# Mutating a nanobody against a bacterial DUF1565 domain-containing protein

Target, a DUF1565 domain-containing protein: MRVKQRVDIDVNYDCADSTGTYNLYWQTLDIDFNIEKEVHYVEPSGSCGGNTPCYLTIQEAIDAAGSRATIKIAEGRYYEDLTLSSPKVLTLQGGWDTAFTTRTSNTTVDSLSISSGTVTAEYLICQ

Starting nanobody, numbered sequentially along its chain: EVQLVESGGGLVQAGGSLRLSCVASGITVEDSHLAWYRQPPGNERDWVATIYGRGMYYADSVKGRFTVSRDNAKNTLYLQMNSLEPEDTATYYCWDFDNKIWGQGTLVTVSS

Predicted complex (target, then binder):
Amino acid sequence: MRVKQRVDIDVNYDCADSTGTYNLYWQTLDIDFNIEKEVHYVEPSGSCGGNTPCYLTIQEAIDAAGSRATIKIAEGRYYEDLTLSSPKVLTLQGGWDTAFTTRTSNTTVDSLSISSGTVTAEYLICQ
Amino acid sequence: EVQLVESGGGLVQAGGSLRLSCVASGITVEDSHLAWYRQPPGNERDWVATIYGRGMYYADSVKGRFTVSRDNAKNTLYLQMNSLEPEDTATYYCWDFDNKIWGQGTLVTVSS
């Protein structure tokens, strides 16, 4: 079964990429339901709704992630200048509630700089 | 040995203010992931605020009323509590995420 997934990021409005530029794009993914996904959770209380591994900062999750991972980030304002300088393929999913059950808002960071690797960002705002 | 010692708790009228201190030893507060938690009577410990680097993060129930800060020269974490309500009555603890160490707690009672 082939499923099209569209990933839409608004990098021209809310995020400055001081080391590079990434564009709004569409992608199509073939989903294999037997592949386990590496997932990391970020939430400043350290609880992550009981989900593990849980990180206080987004950068810690980026640094700890393997070569291909999803980072789920609770909604709110994070005072971080994010960097990715290794050849990882990461999906940053912002806007989660603190229990990580629904997405109702956005995650805001100071900046995102990518010198190596790939980031797909969802519900992520730079200001 | 890492130690966290809270102080500054007491009895205060609703609408009042109080500043809690957490004096640290064995760590440098500037470089640490530190938090305040509180335990209301008969209840579990609840997260109040986290500080790390430039970031200060708050539970919804205290946003706009409480401010977390630190004095690096005194190696001390602070919690400034304004517009206190009876629901803020709890034992307040500081927490070191890196070493998983609690302080002993300081009791805050807010009377109506």

All structures and binding effects described here were computed rather than measured.

## Design 1: R54L

Predicted affinity fell sharply after R54L, so the starting nanobody remained the template, the best design so far. In the binder's CDR2 loop, R54 had rested against target Y79 and formed salt bridges with target D81 and D110. Leucine cannot pair with these acids, which may explain why no reliable binding pose emerged.

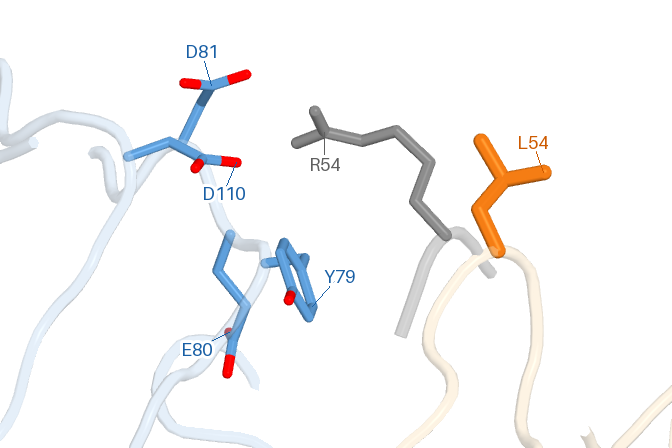
R54L near target Y79, E80, D81 and D110, with the old side chain gray, the new one orange and target residues blue. Dashes in these pictures mark polar contacts in a single prediction; a bond that most other predictions lack is treated as absent in the text.

## Design 2: M56Q

With M56Q, the design was predicted to roughly match the template, which was retained. M56 in CDR2 had only grazed target Y79, and the more polar glutamine made no lasting contact, so little seemed to be at stake.

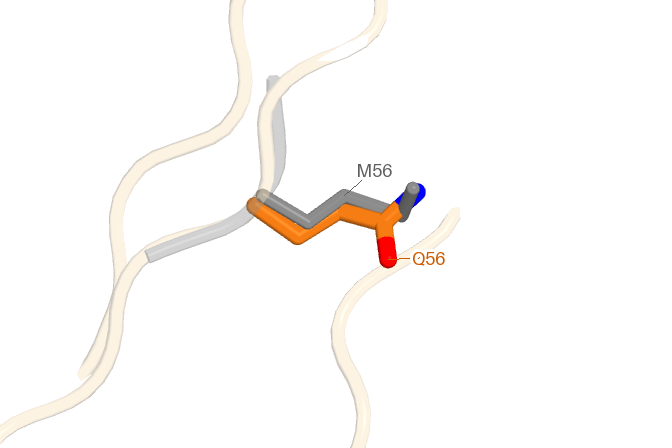
M56Q, with no target residue close enough to draw.

## Design 3: Y57L

Y57L was predicted to strongly disfavor complex formation and was dropped. This CDR2 tyrosine had packed against target P44 and Y78, whereas the leucine design could not be placed confidently. A flat ring probably suited proline and tyrosine better than a branched side chain did.

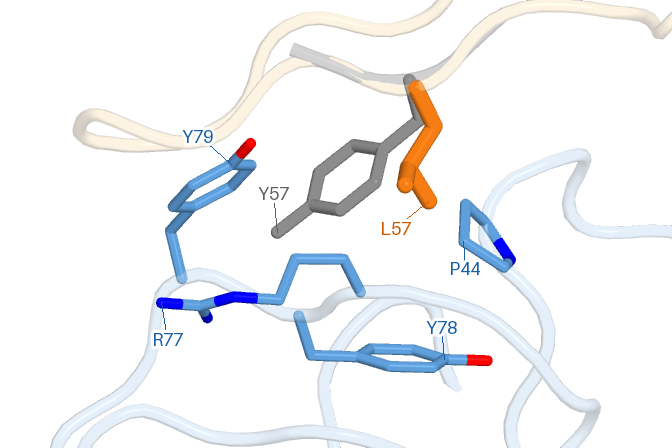
Y57L laid onto the template's pose, near target P44, R77, Y78 and Y79.

## Design 4: T28D, S32R and H33Y

When T28D, S32R and H33Y were applied in CDR1, modelled binding weakened greatly, and none was kept. Binder T28 and S32 had lacked stable contacts, while H33 had touched target L56 and hydrogen-bonded to target E60. That made H33Y the natural suspect, but the pose was uncertain and the three effects could not be separated.

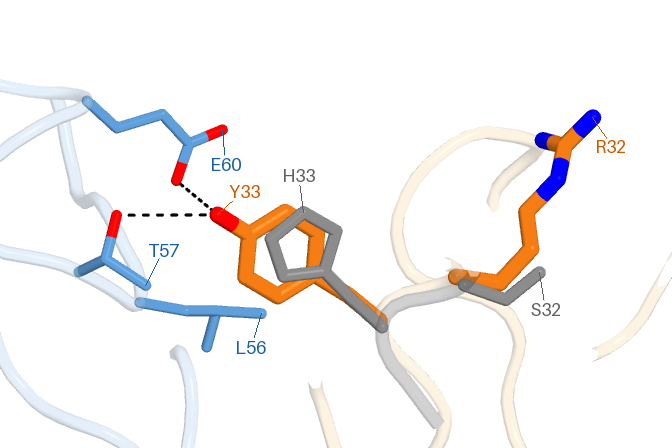
H33Y and S32R, with target L56, T57 and E60.

## Design 5: F97L

Computed affinity dropped steeply after F97L, and the template stood. F97 in CDR3 had lain against target L56. The smaller leucine may have covered this hydrophobic spot less well, though there was no dependable pose to confirm it.

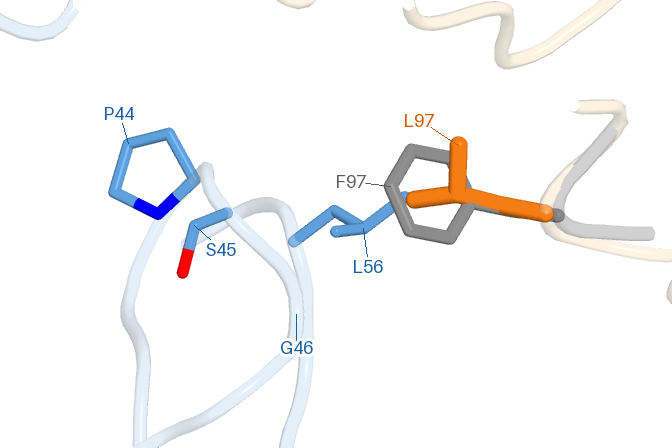
F97L laid onto the template's pose, near target P44, S45, G46 and L56.

## Design 6: H33Y, R54E and G55S

Against H33Y, R54E and G55S together, the template remained by far the better predicted binder. These mutations replaced the histidine bonded to target E60, put an acid where arginine had paired with target D81 and D110, and enlarged a glycine that brushed target Y79. No convincing pose resulted; charge repulsion was one plausible contributor.

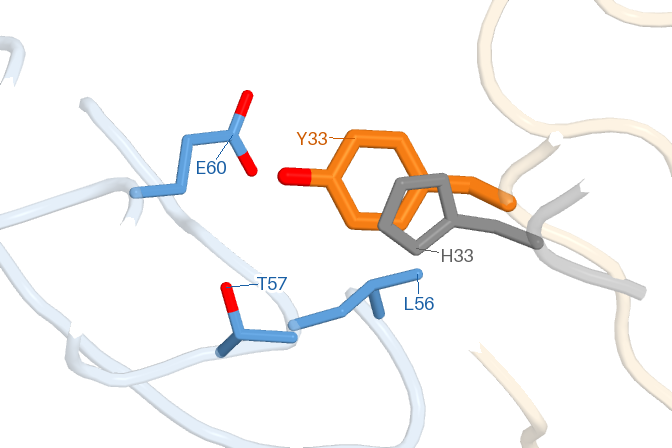
H33Y, with target L56, T57 and E60.

## Design 7: D31K, M56E and Y57F

D31K, M56E and Y57F were predicted to favor complex formation, and this design became the template. Neither K31 in CDR1 nor E56 in CDR2 steadily touched the target. Binder F57 kept the ring's contacts with target P44 and Y78 and added target R77, while P44 traded its packing with binder W47 for binder T50. Losing the hydroxyl may have helped the ring settle, although this design alone could not assign credit.

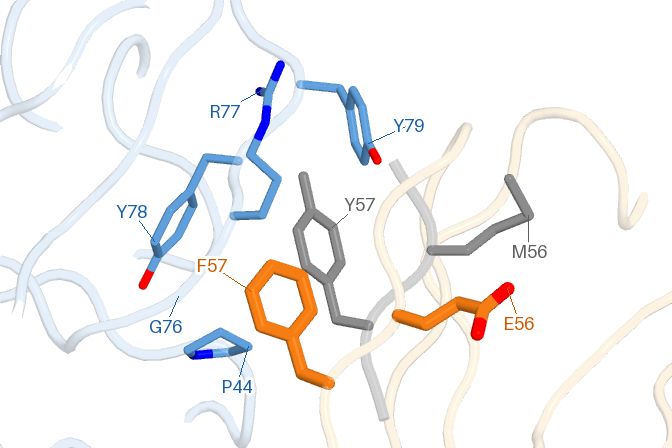
Y57F and M56E, with target P44, G76, R77, Y78 and Y79.

## Design 8: H33R

When H33R was applied, modelled binding strengthened greatly, and the mutation was carried forward. In the preceding template, H33 had touched target L56 and T57. Arginine kept the L56 contact and formed a salt bridge with target E60, a pairing its length and positive charge probably suited. Binder Y52 also gained packing against L56 and a hydrogen bond to its backbone, and binder W47 regained target P44.

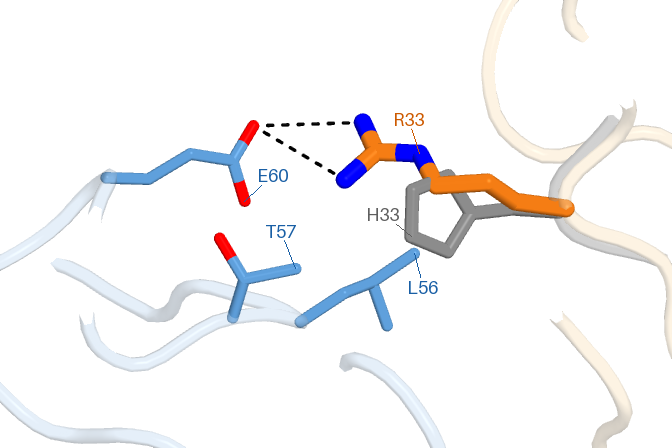
H33R, with target L56, T57 and E60.

## Design 9: F57Y

Predicted affinity was much lower after F57Y, so phenylalanine stayed. The restored tyrosine held target P44 but lost target R77 and Y78. Binder T50 also lost its packing on P44, although binder R54 gained a salt bridge with target D110. This reversal isolated the hydroxyl, suggesting that it fitted poorly here and that Y57F had contributed to design 7's gain.

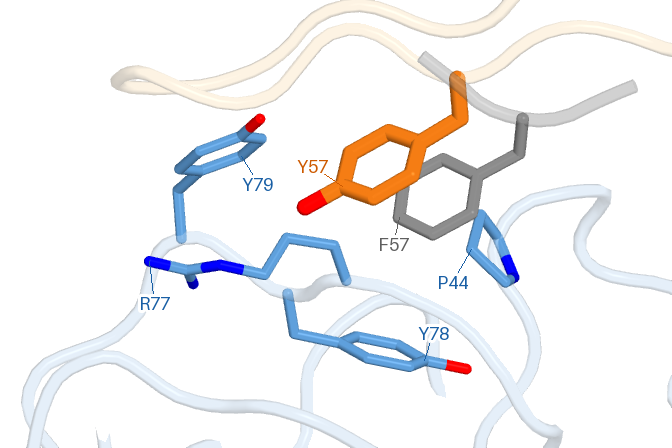
F57Y, with target P44, R77, Y78 and Y79.

## Design 10: R33Y

R33Y left the template as much the better predicted binder. Arginine had packed against target L56 and paired with target E60. Tyrosine offered bulk without positive charge, a likely reason that the complex had no well-defined pose.

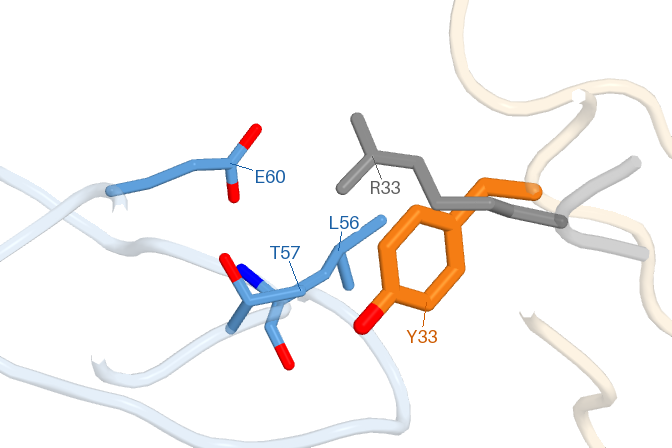
R33Y, with target L56, T57 and E60.

## Design 11: Y52R

Y52R was computed to heavily disfavor the complex and was discarded. Y52 in CDR2 had covered target L56 and T57 and hydrogen-bonded to the L56 backbone. Flexible, charged arginine gave no trustworthy pose, perhaps because it could not reproduce that combination of ring and polar group.

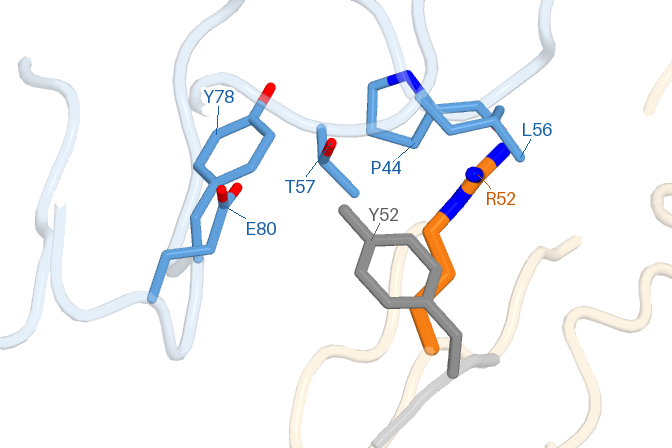
Y52R laid onto the template's pose, near target P44, L56, T57, Y78 and E80.

## Design 12: R33F

With R33F applied, binding was expected to weaken severely, and arginine stayed. The design could not be placed reliably. Phenylalanine might in principle pack against target L56, but it could not replace the salt bridge to target E60.

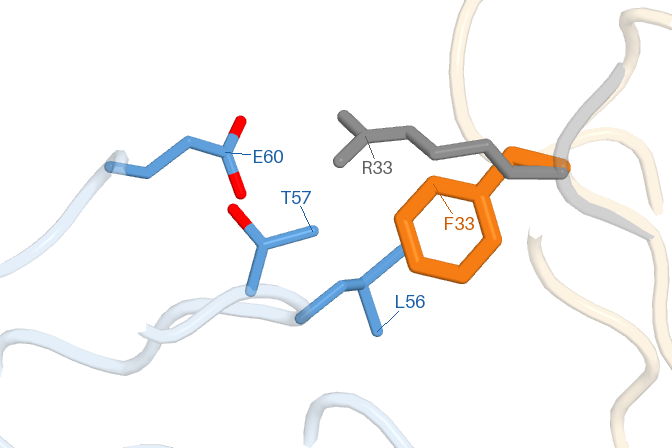
R33F laid onto the template's pose, near target L56, T57 and E60.

## Design 13: T50S

Predicted affinity improved after T50S, which joined the template. This CDR2 position kept its hydrogen bond to the backbone of target P44 but stopped packing against that residue, and binder Y52 now reached P44. Removing threonine's methyl group may have made room for the ring while preserving the useful hydroxyl.

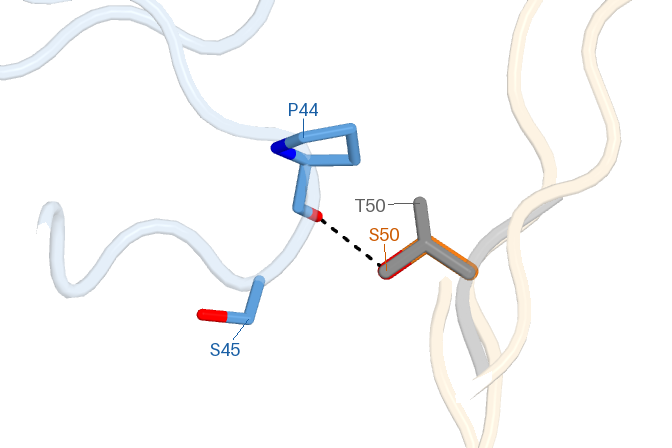
T50S, with target P44 and S45.

## Design 14: R54L

With R54L, the design about equalled the template as a predicted binder and was not adopted. Leucine preserved the packing against target Y79 but gave up the salt bridge to target D110. The same mutation had been very costly in design 1. Perhaps the improved interface depended less on this arginine, which by now no longer paired with target D81.

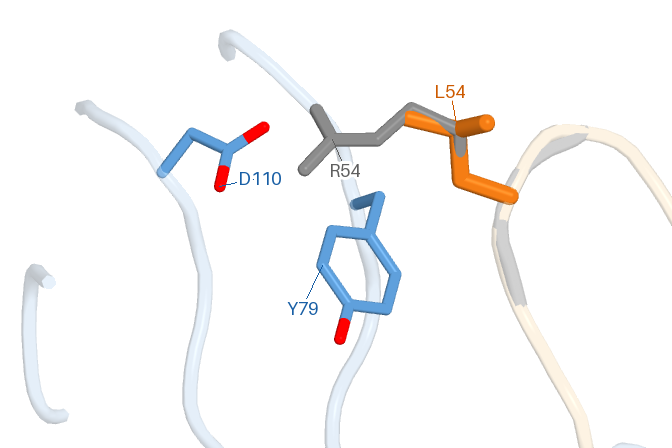
R54L, with target Y79 and D110.

## Design 15: F97L

F97L was predicted to leave complex formation essentially unaffected, and the template stood. Leucine kept target L56 but lost target S45. Elsewhere, binder S50 gained packing against target P44, and binder D60 came near the like-charged target E75. The contrast with design 5 again suggested that a mutation's cost depended on the rest of the binder.

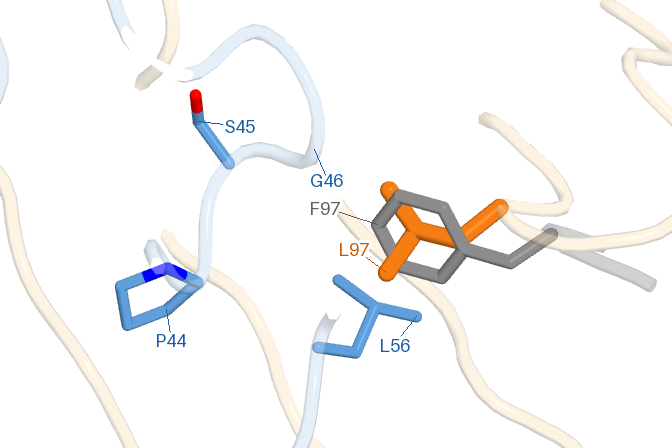
F97L, with target P44, S45, G46 and L56.

## Design 16: R33L, F57I and F97Y

When R33L, F57I and F97Y were applied, modelled binding became far weaker, and all were dropped. They removed the charge facing target E60 and the ring against target P44, R77 and Y78, and added a hydroxyl to the ring beside target S45 and L56. With three changes and no credible pose, the blame could not be apportioned.

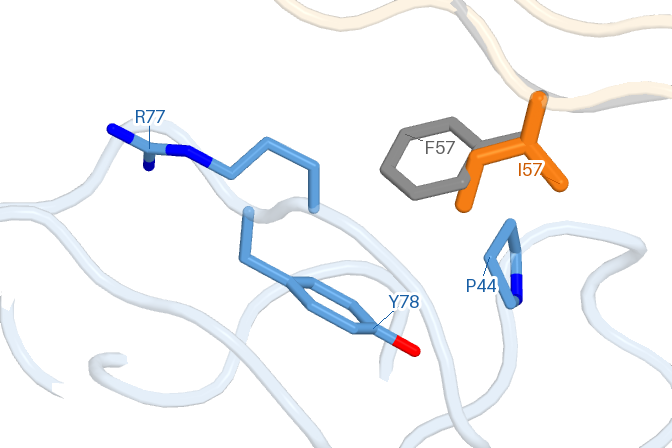
F57I laid onto the template's pose, near target P44, R77 and Y78.

## Design 17: R33F

Computed affinity fell sharply after R33F on the S50 template, which was retained. As in design 12, the pose was unresolved. The gain from serine apparently could not offset losing the salt bridge to target E60.

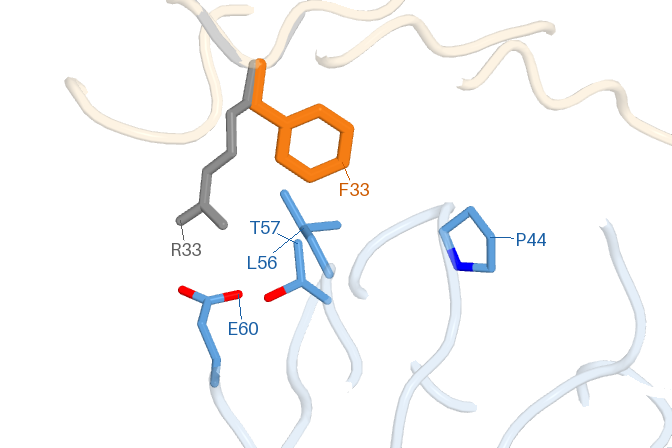
R33F laid onto the template's pose, near target P44, L56, T57 and E60.

## Design 18: Y52L, G55A and F97L

Against Y52L, G55A and F97L, the template remained a far better predicted binder. The design had no reliable pose. Since F97L alone had been tolerated, suspicion fell on losing the tyrosine's hydrogen bond and its packing against target P44, L56 and T57. However, the added methyl near target Y79, or the combination itself, could also have mattered.

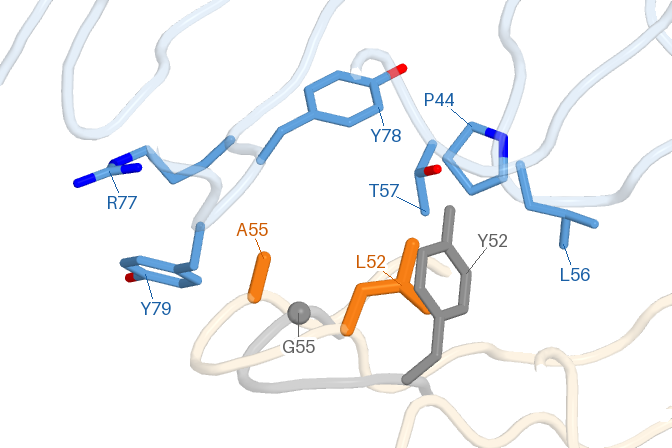
Y52L and G55A, with target P44, L56, T57, R77, Y78 and Y79.

## Design 19: R33W

R33W was predicted to strongly disfavor complex formation and was not kept. Like tyrosine and phenylalanine, tryptophan left the pose uncertain. A large neutral ring seemed a poor substitute for a side chain that both touched target L56 and paired with target E60.

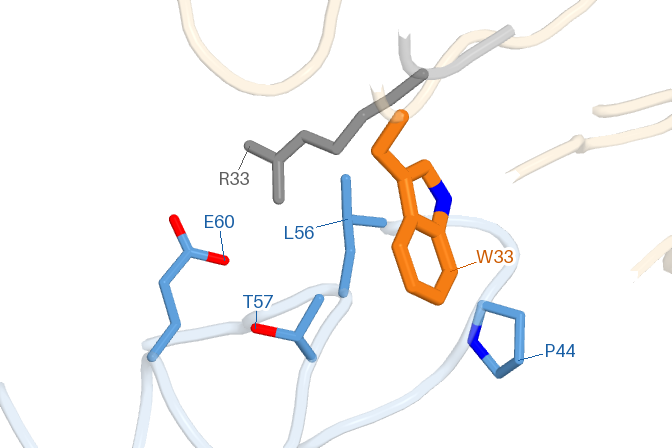
R33W, with target P44, L56, T57 and E60.

## The resulting design: D31K, H33R, T50S, M56E and Y57F

Design 13 was the best overall, with a confidently modelled interface and far better predicted binding than the starting nanobody.

Its sequence: EVQLVESGGGLVQAGGSLRLSCVASGITVEKSRLAWYRQPPGNERDWVASIYGRGEFYADSVKGRFTVSRDNAKNTLYLQMNSLEPEDTATYYCWDFDNKIWGQGTLVTVSS

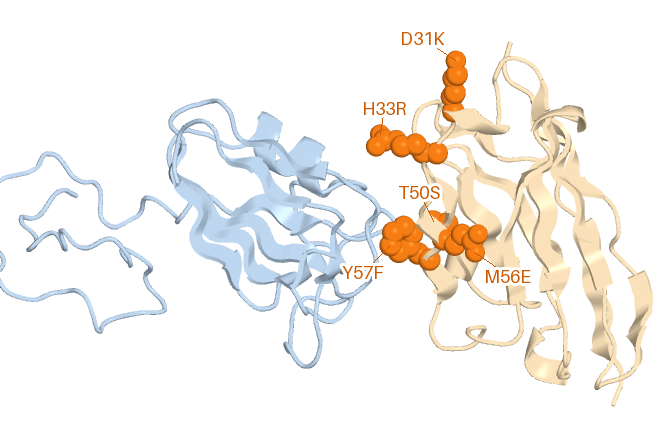
The final complex, with the target pale blue, the binder pale orange and side chains that differ from the start as orange spheres.

## What this target wanted from a binder

The predictions favored arginine at binder position 33, lying against target L56 and pairing with E60 on a target helix. Against the target's loops, they favored phenylalanine at 57 for P44, R77 and Y78, tyrosine at 52 for P44, L56 and T57, and a small serine at 50 bonded to the P44 backbone. In the binder's framework, Y37 hydrogen-bonded to the backbone of target S45 and W47 packed against target P44 and S45, though neither was varied.

Binder R54 and F97 were the safer choices, since leucine was tolerated at either position only in the improved template. Binder K31 and E56 had no demonstrated benefit of their own. The predictions argued against large neutral rings at 33, arginine at 52, and leucine or a ring hydroxyl at 57.